# Fitting a Small Protein to a Mixed Greasy and Charged Surface

A binding site that is neither wholly oily nor wholly charged sets a designer two problems at once. The site here, on the glucitol operon repressor from Acetobacteraceae, offers alanines, leucines and prolines that favor close nonpolar packing, while arginines and aspartates nearby call for partners of opposite charge. A binder must satisfy both demands in one pose. The binder is a minibinder of 92 residues: three strands and two helices. Structures and binding effects alike are computed here; none has been measured.

Target sequence: MTDNTGLSLSLTSTRPARRGDNMARQQRILDLLLETGNATIDALAAHFDVSRMTIHRDANALAQQGLVEKLHGGIALRNRAATQKTVSYRMALAREGKQAIIARAISLIRPEQILVLDDSTTVAEMLPLLPALAPLTIITNAMGVVQTLAPYPDLRLICLGGDYNRPRNAFFGLICEQAAQGLHANTMFLSTSVIHDGTTFQNNPDIIKIKRILMEICDQTVLLVDSSKFRKGGLYRLAGLDAFDHVLTDAQIRPAIYEKLKAAGISLEICQSDDRP

Starting binder sequence: SVSAYRFPKEGKEVLILMFTLGKDWLKNFEKLLELAKKMAKEAAKEILEKYGDKYDLIVAVLPEDDVDPELHKKFLKEVKKVVEEEVKKYKQ

Co-folded model of the target and the binder:
Amino acid sequence: MTDNTGLSLSLTSTRPARRGDNMARQQRILDLLLETGNATIDALAAHFDVSRMTIHRDANALAQQGLVEKLHGGIALRNRAATQKTVSYRMALAREGKQAIIARAISLIRPEQILVLDDSTTVAEMLPLLPALAPLTIITNAMGVVQTLAPYPDLRLICLGGDYNRPRNAFFGLICEQAAQGLHANTMFLSTSVIHDGTTFQNNPDIIKIKRILMEICDQTVLLVDSSKFRKGGLYRLAGLDAFDHVLTDAQIRPAIYEKLKAAGISLEICQSDDRP
Amino acid sequence: SVSAYRFPKEGKEVLILMFTLGKDWLKNFEKLLELAKKMAKEAAKEILEKYGDKYDLIVAVLPEDDVDPELHKKFLKEVKKVVEEEVKKYKQ
């Protein structure tokens, strides 16, 4: 009677799927199919909280790749072993990309510097690497950064308190902003939700305001964005890519996007591993 | 596993030796530490032989999963010490 379609319709106020969102969702669809073998369009639409039309587009893309077969009302794995190999390969590339980005980021750090770290999950990937670069001073509005680094006494921590945002585990608002304006730092490491046509975006204006202040108090800014961030979307503009001293991304960025940005005079640093010594 | 990252084009020349510790690294800590120290010594020797002291060598330890800060600090300290000893030998 009532399937998840009714529930998913009540959630249609969420942002519609974009091309970049489609690729991430397609990967998650494959992960689900590796567990179940098949799924109905209705079940997928309900699970991912998207329209049936969106799932049909994903199914067509996956079928075009030879990974699934379209069935009456659903999709199934075409070849489980081949799909598992494809999924594993793509995950390894993504992990390598993240590691290369954070390796490049920490190469920009010198001992005794004062760093600003935002509340992004991308910047959080740097945290286990910072003890090797001690002594450092870390300024952050992210409780998660403080919690992770507190056990390392050679890292001085300054937590910008304020209005606590539980989903982000971080502080925002006037008190946070005023605290930040009283400080100066060497380098900010930050990320963003979406990069559309050379402009960075966030979906929350409170995030925009604190990030702009943190960028202003630092001598240089380093933007860490994996290649999946280059897509249509975004609501609130943070800054053009030309506002950052370094823009670090991985080698999976689509050549068309890279060439378009390069032609517009925007320099991206493609991060990847080197040979073993 | 160990990975190397070189950044020769940015004015500051840095080579990062990143030791990525797999899912059960806490379970095999002593064995992995001894292996990592051996690998670090050999990697440092090869880097110094190939490049001299052109690069500042940075040792980084990246746990893939569970983090025990005390064991992480110990692992980093001991591997870093091995690399520093090889750099010191090279410069003497």

In the starting model, the binder's strands cover target helix residues from Gln99 to Ser107 and reach Leu129, while its second helix meets target residues Pro131, Ala132, Pro151 and Tyr152. Binder Arg6 forms a salt bridge with target Asp274. This design is the first parent sequence.

## The Loop After Strand 1 and the Middle of Strand 2

The first variant carries one mutation, Glu10Gly, in the loop after strand 1. Predicted binding of this binder to the target, given Glu10Gly, drops sharply, so the parent sequence stands. Glu10 has no steady target contact in the parent, and the variant gives no reliable pose to compare. One inference is that glycine, lacking a side chain, makes the loop too flexible.

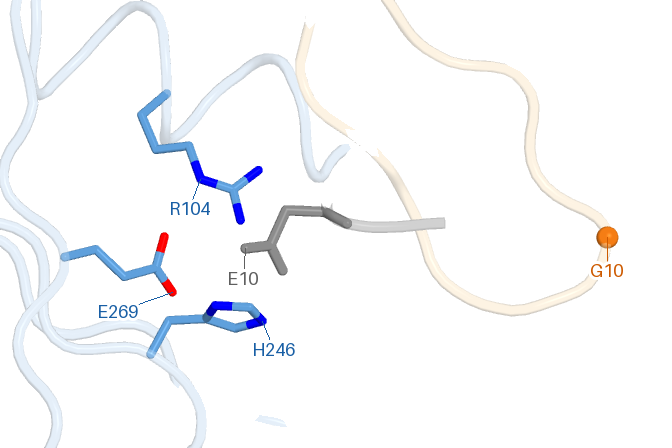
Close-up of Glu10Gly laid onto the parent's pose, with the old side chain gray, the new one orange, and target residues Arg104, His246 and Glu269 blue. Each close-up shows one of several predicted models, with close polar atoms joined by dashes; some don't hold up in repeat predictions, and the text doesn't count them.

The next variant combines Met18Ile in strand 2 with Leu32Asn in helix 1. If the binder is edited by this pair, it is predicted to bind the target more strongly, and both mutations enter the parent sequence. Met18 packs against target Ala103 and Leu129; Ile18 keeps only Leu129. Position 32 has no steady target contact before or after. Elsewhere, binder Glu10 gains a salt bridge with target Arg110, an attraction of opposite charges that may help. The two mutations' shares cannot be separated.

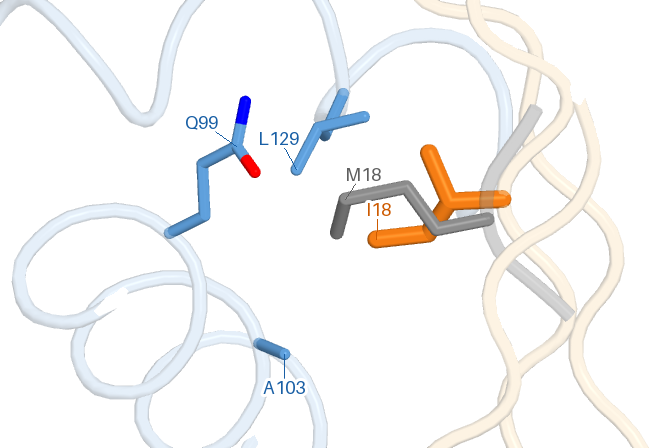
Close-up of Met18Ile with target residues Gln99, Ala103 and Leu129.

## Strand 3 and Strand 1

Tyr51Gln in helix 1 and Ala60Leu in strand 3 come together. With them, computed binding comes out weaker than for the parent sequence, which is kept. Tyr51 grazes target Asp274, and Gln51 loses even that. Ala60 lightly touches target Leu129 and Ala132, whereas Leu60 packs against Ile106 and Leu129. The pose shifts, and binder Ile58 and Lys80 lose their packing on Leu133 and Ala132. Leucine's extra bulk may cost more contact than it adds.

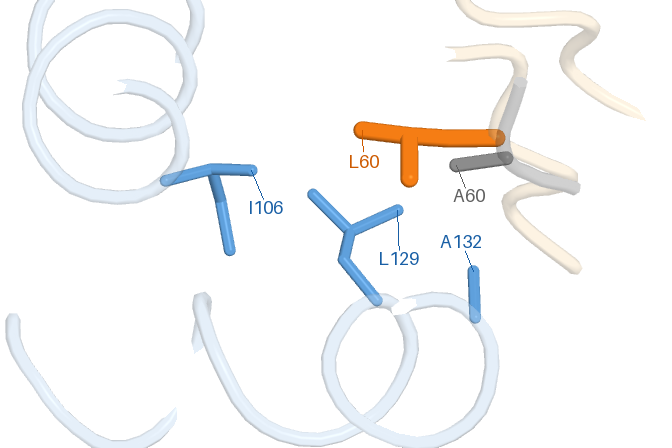
Close-up of Ala60Leu with target residues Ile106, Leu129 and Ala132.

Four mutations follow: Tyr5Val, Phe7Ile and Pro8Asp in strand 1, and Ile58Gln in strand 3. Predicted binding, given this set, falls by a large margin, and the parent sequence is unchanged. In the parent, Tyr5 packs on target Ala100, Ala103 and Ser273, Phe7 on Ala103, Arg104 and Ser107, and Ile58 on Leu133, while the backbone of Pro8 hydrogen-bonds to Arg104. The variant's own contacts cannot be read with confidence. Losing two aromatic rings at once plausibly weakens the packing, though no single mutation can be blamed.

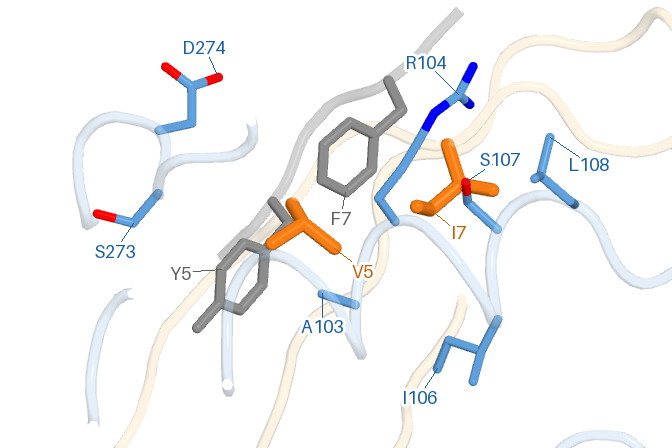
Close-up of Tyr5Val and Phe7Ile laid onto the parent's pose, with target residues Ala103, Arg104, Ile106, Ser107, Leu108, Ser273 and Asp274.

Lys9Glu, near the end of strand 1, is tested alone. If the binder is edited this way, it is expected to bind the target far less strongly, and Lys9 stays. The result is instructive because simple charge logic points the other way: Lys9 lies close to target Arg110, a like charge, and glutamate should relieve the repulsion. No dependable pose emerges, and the parent's contacts do not explain the loss.

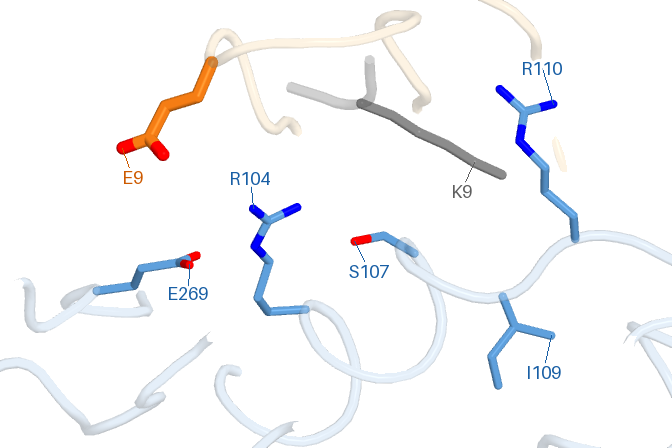
Close-up of Lys9Glu laid onto the parent's pose, with target residues Arg104, Ser107, Ile109, Arg110 and Glu269.

Positions 51 and 60 return with Tyr51Phe and Ala60Ser. With this pair, modelled binding comes out much weaker than for the parent sequence, which again stands. Phe51 loses the slight touch on target Asp274. Ser60 still only brushes Leu129 and Ala132, adding Pro128, but the pose shifts and binder Lys80 no longer packs on Ala132. Serine's polarity may suit these nonpolar neighbors poorly.

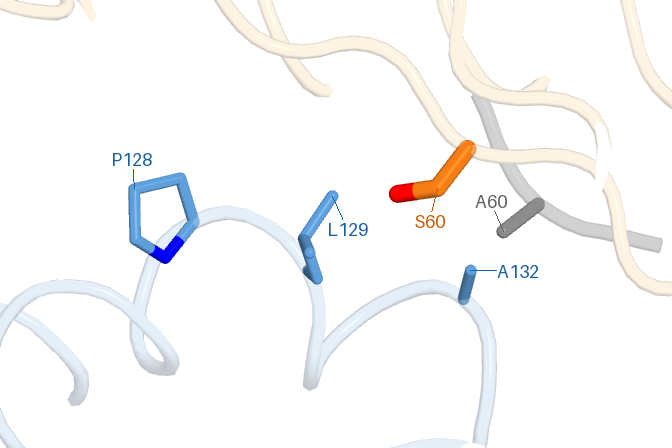
Close-up of Ala60Ser with target residues Pro128, Leu129 and Ala132.

Arg6Trp and Phe7Tyr in strand 1 are joined by Ile16Val in strand 2 and Pro63Thr in strand 3. Binding of this binder, given all four, is predicted to drop steeply; none is carried forward. Arg6 holds its salt bridge with target Asp274, Phe7 and Ile16 pack around Ala103 and Ser107, and Pro63 just reaches Pro128. The new pose is too uncertain to interpret, but tryptophan has no charge with which to replace the salt bridge, a likely part of the loss.

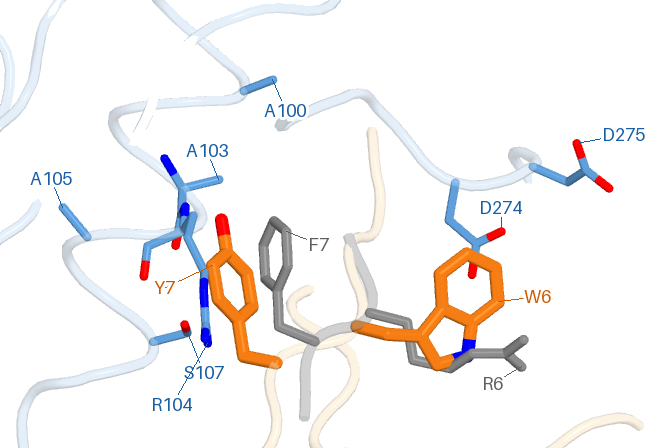
Close-up of Arg6Trp and Phe7Tyr laid onto the parent's pose, with target residues Ala100, Ala103, Arg104, Ala105, Ser107, Asp274 and Asp275.

## Helix 2 and Its Surroundings

The next set is Lys9Gln, Pro63Ala, His72Phe and Lys80Arg. If the binder carries it, binding to the target is predicted to be far weaker, and the parent sequence remains. His72 packs on target Pro128 and Tyr152 and hydrogen-bonds to Tyr152; the side chain of Lys80 hydrogen-bonds to the backbone of Ala132. The variant's interface is not resolved with confidence. Phenylalanine cannot make histidine's hydrogen bond, which may contribute.

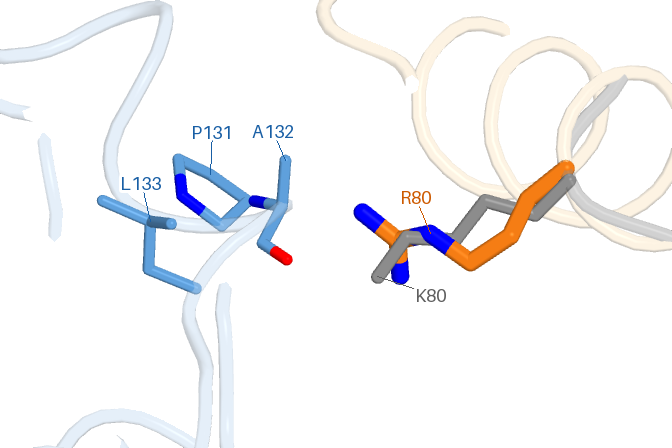
Close-up of Lys80Arg laid onto the parent's pose, with target residues Pro131, Ala132 and Leu133.

Lys9Arg, Glu46Asp, Pro69Arg and Lys80Pro are then made together. With them, binding comes out far weaker than for the parent sequence, by prediction, and all four are dropped. In the parent, Glu46 packs on target Pro277, and Pro69 on Pro151 and Tyr152. The variant's placement is unreliable. Proline at 80 lacks the amine that lets lysine reach the backbone of Ala132, one probable cause among several.

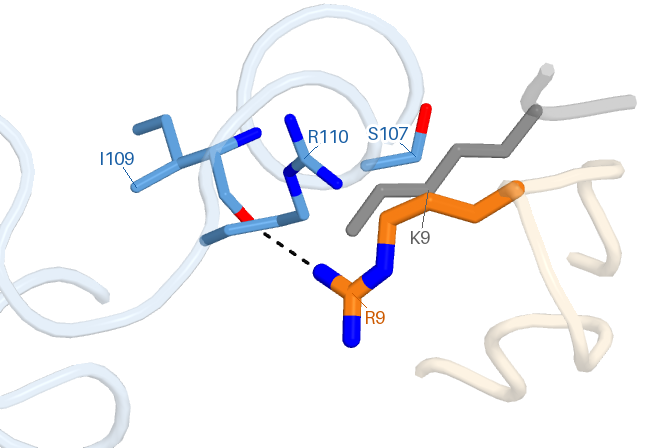
Close-up of Lys9Arg with target residues Ser107, Ile109 and Arg110.

## The Sheet Against the Target Helices

Ile16Val, in strand 2, is now made alone. Predicted binding of this binder to the target, given Ile16Val, rises, and valine joins the parent sequence. Ile16 packs on target Ala103, Ile106 and Ser107; Val16 keeps the last two. Neighboring Ile18 gains packing on Gln99 and Ala103, and Tyr51 gains a hydrogen bond to Asp274. Valine's smaller side chain may let the sheet settle closer. The earlier failure that included Ile16Val therefore probably owes more to its companions.

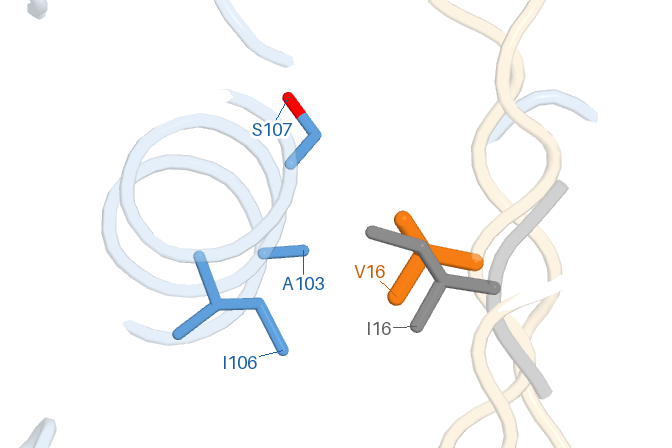
Close-up of Ile16Val with target residues Ala103, Ile106 and Ser107.

Strand 3 takes Ile58Pro and Ala60Leu. If the binder is edited by both, it is predicted to bind the target much less strongly, and neither is kept. Ile58 packs on target Ile106 and Leu133, and Ala60 touches Leu129 and Ala132 lightly. The replacement contacts are uncertain. Proline commonly disrupts strands, so it may disturb this one.

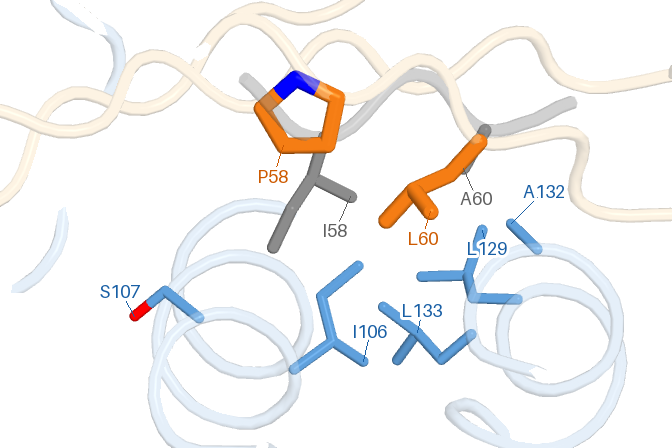
Close-up of Ile58Pro and Ala60Leu laid onto the parent's pose, with target residues Ile106, Ser107, Leu129, Ala132 and Leu133.

Lys9Met, Ile18Val, Leu62Phe and Lys80Leu form the next combination. With it, computed binding comes out far weaker than for the parent sequence, which does not change. Ile18 packs on target Gln99, Ala103 and Leu129, Leu62 on Pro128 and Leu129, and Lys80 bonds to the backbone of Ala132. No trustworthy pose shows what replaces these contacts. Leucine at 80 cannot form lysine's hydrogen bond, a plausible but unisolated cost.

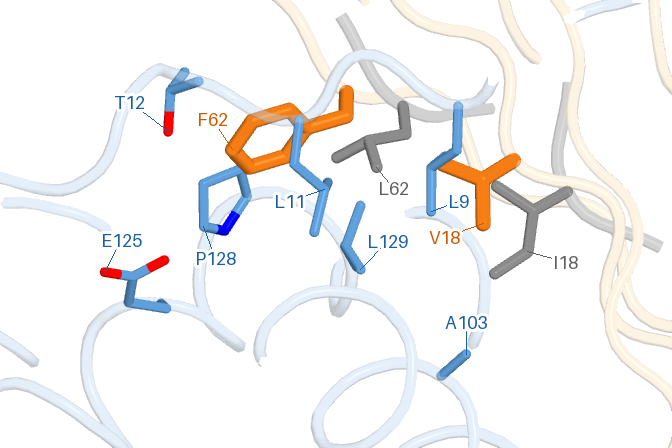
Close-up of Ile18Val and Leu62Phe with target residues Leu9, Leu11, Thr12, Ala103, Glu125, Pro128 and Leu129.

## The Start of Strand 1 and the Face of Helix 2

Ser3Arg, Thr20Ile, Asp66Glu and Lys73Leu are combined across the binder. Binding to the target, given these four, is predicted to rise, and all enter the parent sequence. Ser3, Tyr5 and Thr20 give up hydrogen bonds to target Gln99, while Arg3 packs on Pro277. Position 66 makes no steady contact either way. Leu73 keeps lysine's packing on Tyr152, and His72 now packs there too. An uncharged leucine may suit that aromatic ring better, but the gain belongs to the set.

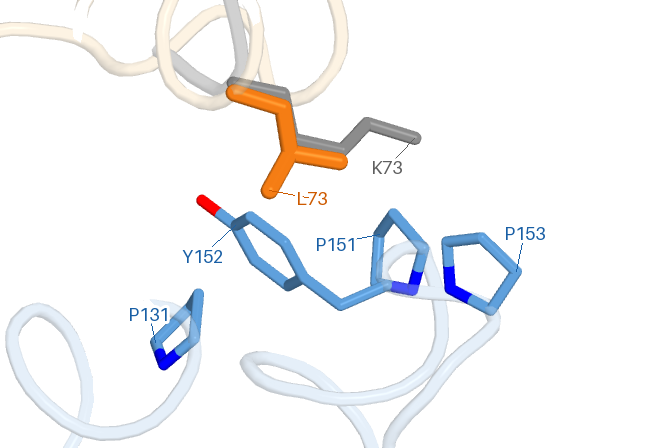
Close-up of Lys73Leu with target residues Pro131, Pro151, Tyr152 and Pro153.

Arg3Met, Tyr5Phe, Ala60Val and Leu62Met are made on this new parent. If the binder is edited by them, it is predicted to bind the target far less strongly, and the parent sequence stands. Met3 leaves target Pro277 for Gln99, Phe5 keeps all of tyrosine's packing, Val60 packs more firmly on Leu129 and Ala132, and Met62 loses Pro128. Elsewhere, Pro8 loses its backbone hydrogen bond to Arg104, and Ile18 its packing on Ala103 and Leu129. These losses may outweigh the local gains.

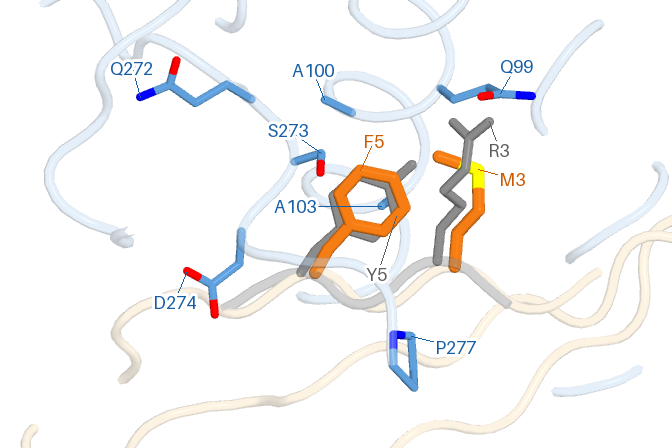
Close-up of Arg3Met and Tyr5Phe with target residues Gln99, Ala100, Ala103, Gln272, Ser273, Asp274 and Pro277.

## The Final Sequence

The best design is the last parent sequence, carrying Met18Ile, Leu32Asn, Ile16Val, Ser3Arg, Thr20Ile, Asp66Glu and Lys73Leu. Its predicted binding is far stronger than that of the starting design.

Final binder sequence: SVRAYRFPKEGKEVLVLIFILGKDWLKNFEKNLELAKKMAKEAAKEILEKYGDKYDLIVAVLPEDEVDPELHLKFLKEVKKVVEEEVKKYKQ

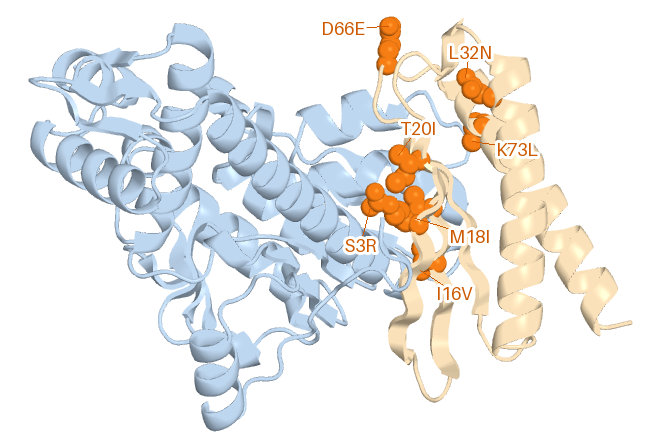
The whole final complex, with the target pale blue, the binder pale orange, and the side chains that differ from the start shown as orange spheres.

## What This Target Wants from a Binder

The predictions favor a nonpolar sheet with charged residues at its edge. Tyr5 and Phe7 supply aromatic packing around target Ala103, and branched, nonpolar side chains at 16 and 18 continue it; valine at 16 is the one gain seen in isolation. Ile58 and Leu62 cover Leu133, Pro128 and Leu129, and every set that replaces either is predicted to do worse. Position 60 seems best left as small, nonpolar alanine, since leucine, serine and valine all appear only in weaker variants, though never alone.

Around this core, Arg6 pairs with Asp274 and Glu10 with Arg110. Glycine at 10 is predicted to be costly by itself, as is glutamate at 9, where lysine is favored for reasons the contacts leave open. On helix 2, Pro69, His72 and Leu73 gather at Tyr152, while Lys80 reaches the backbone of Ala132; arginine, proline and leucine at 80 all sit in losing combinations. The predictions favor small adjustments within the sheet, and caution against removing charged partners or changing several packed residues at once.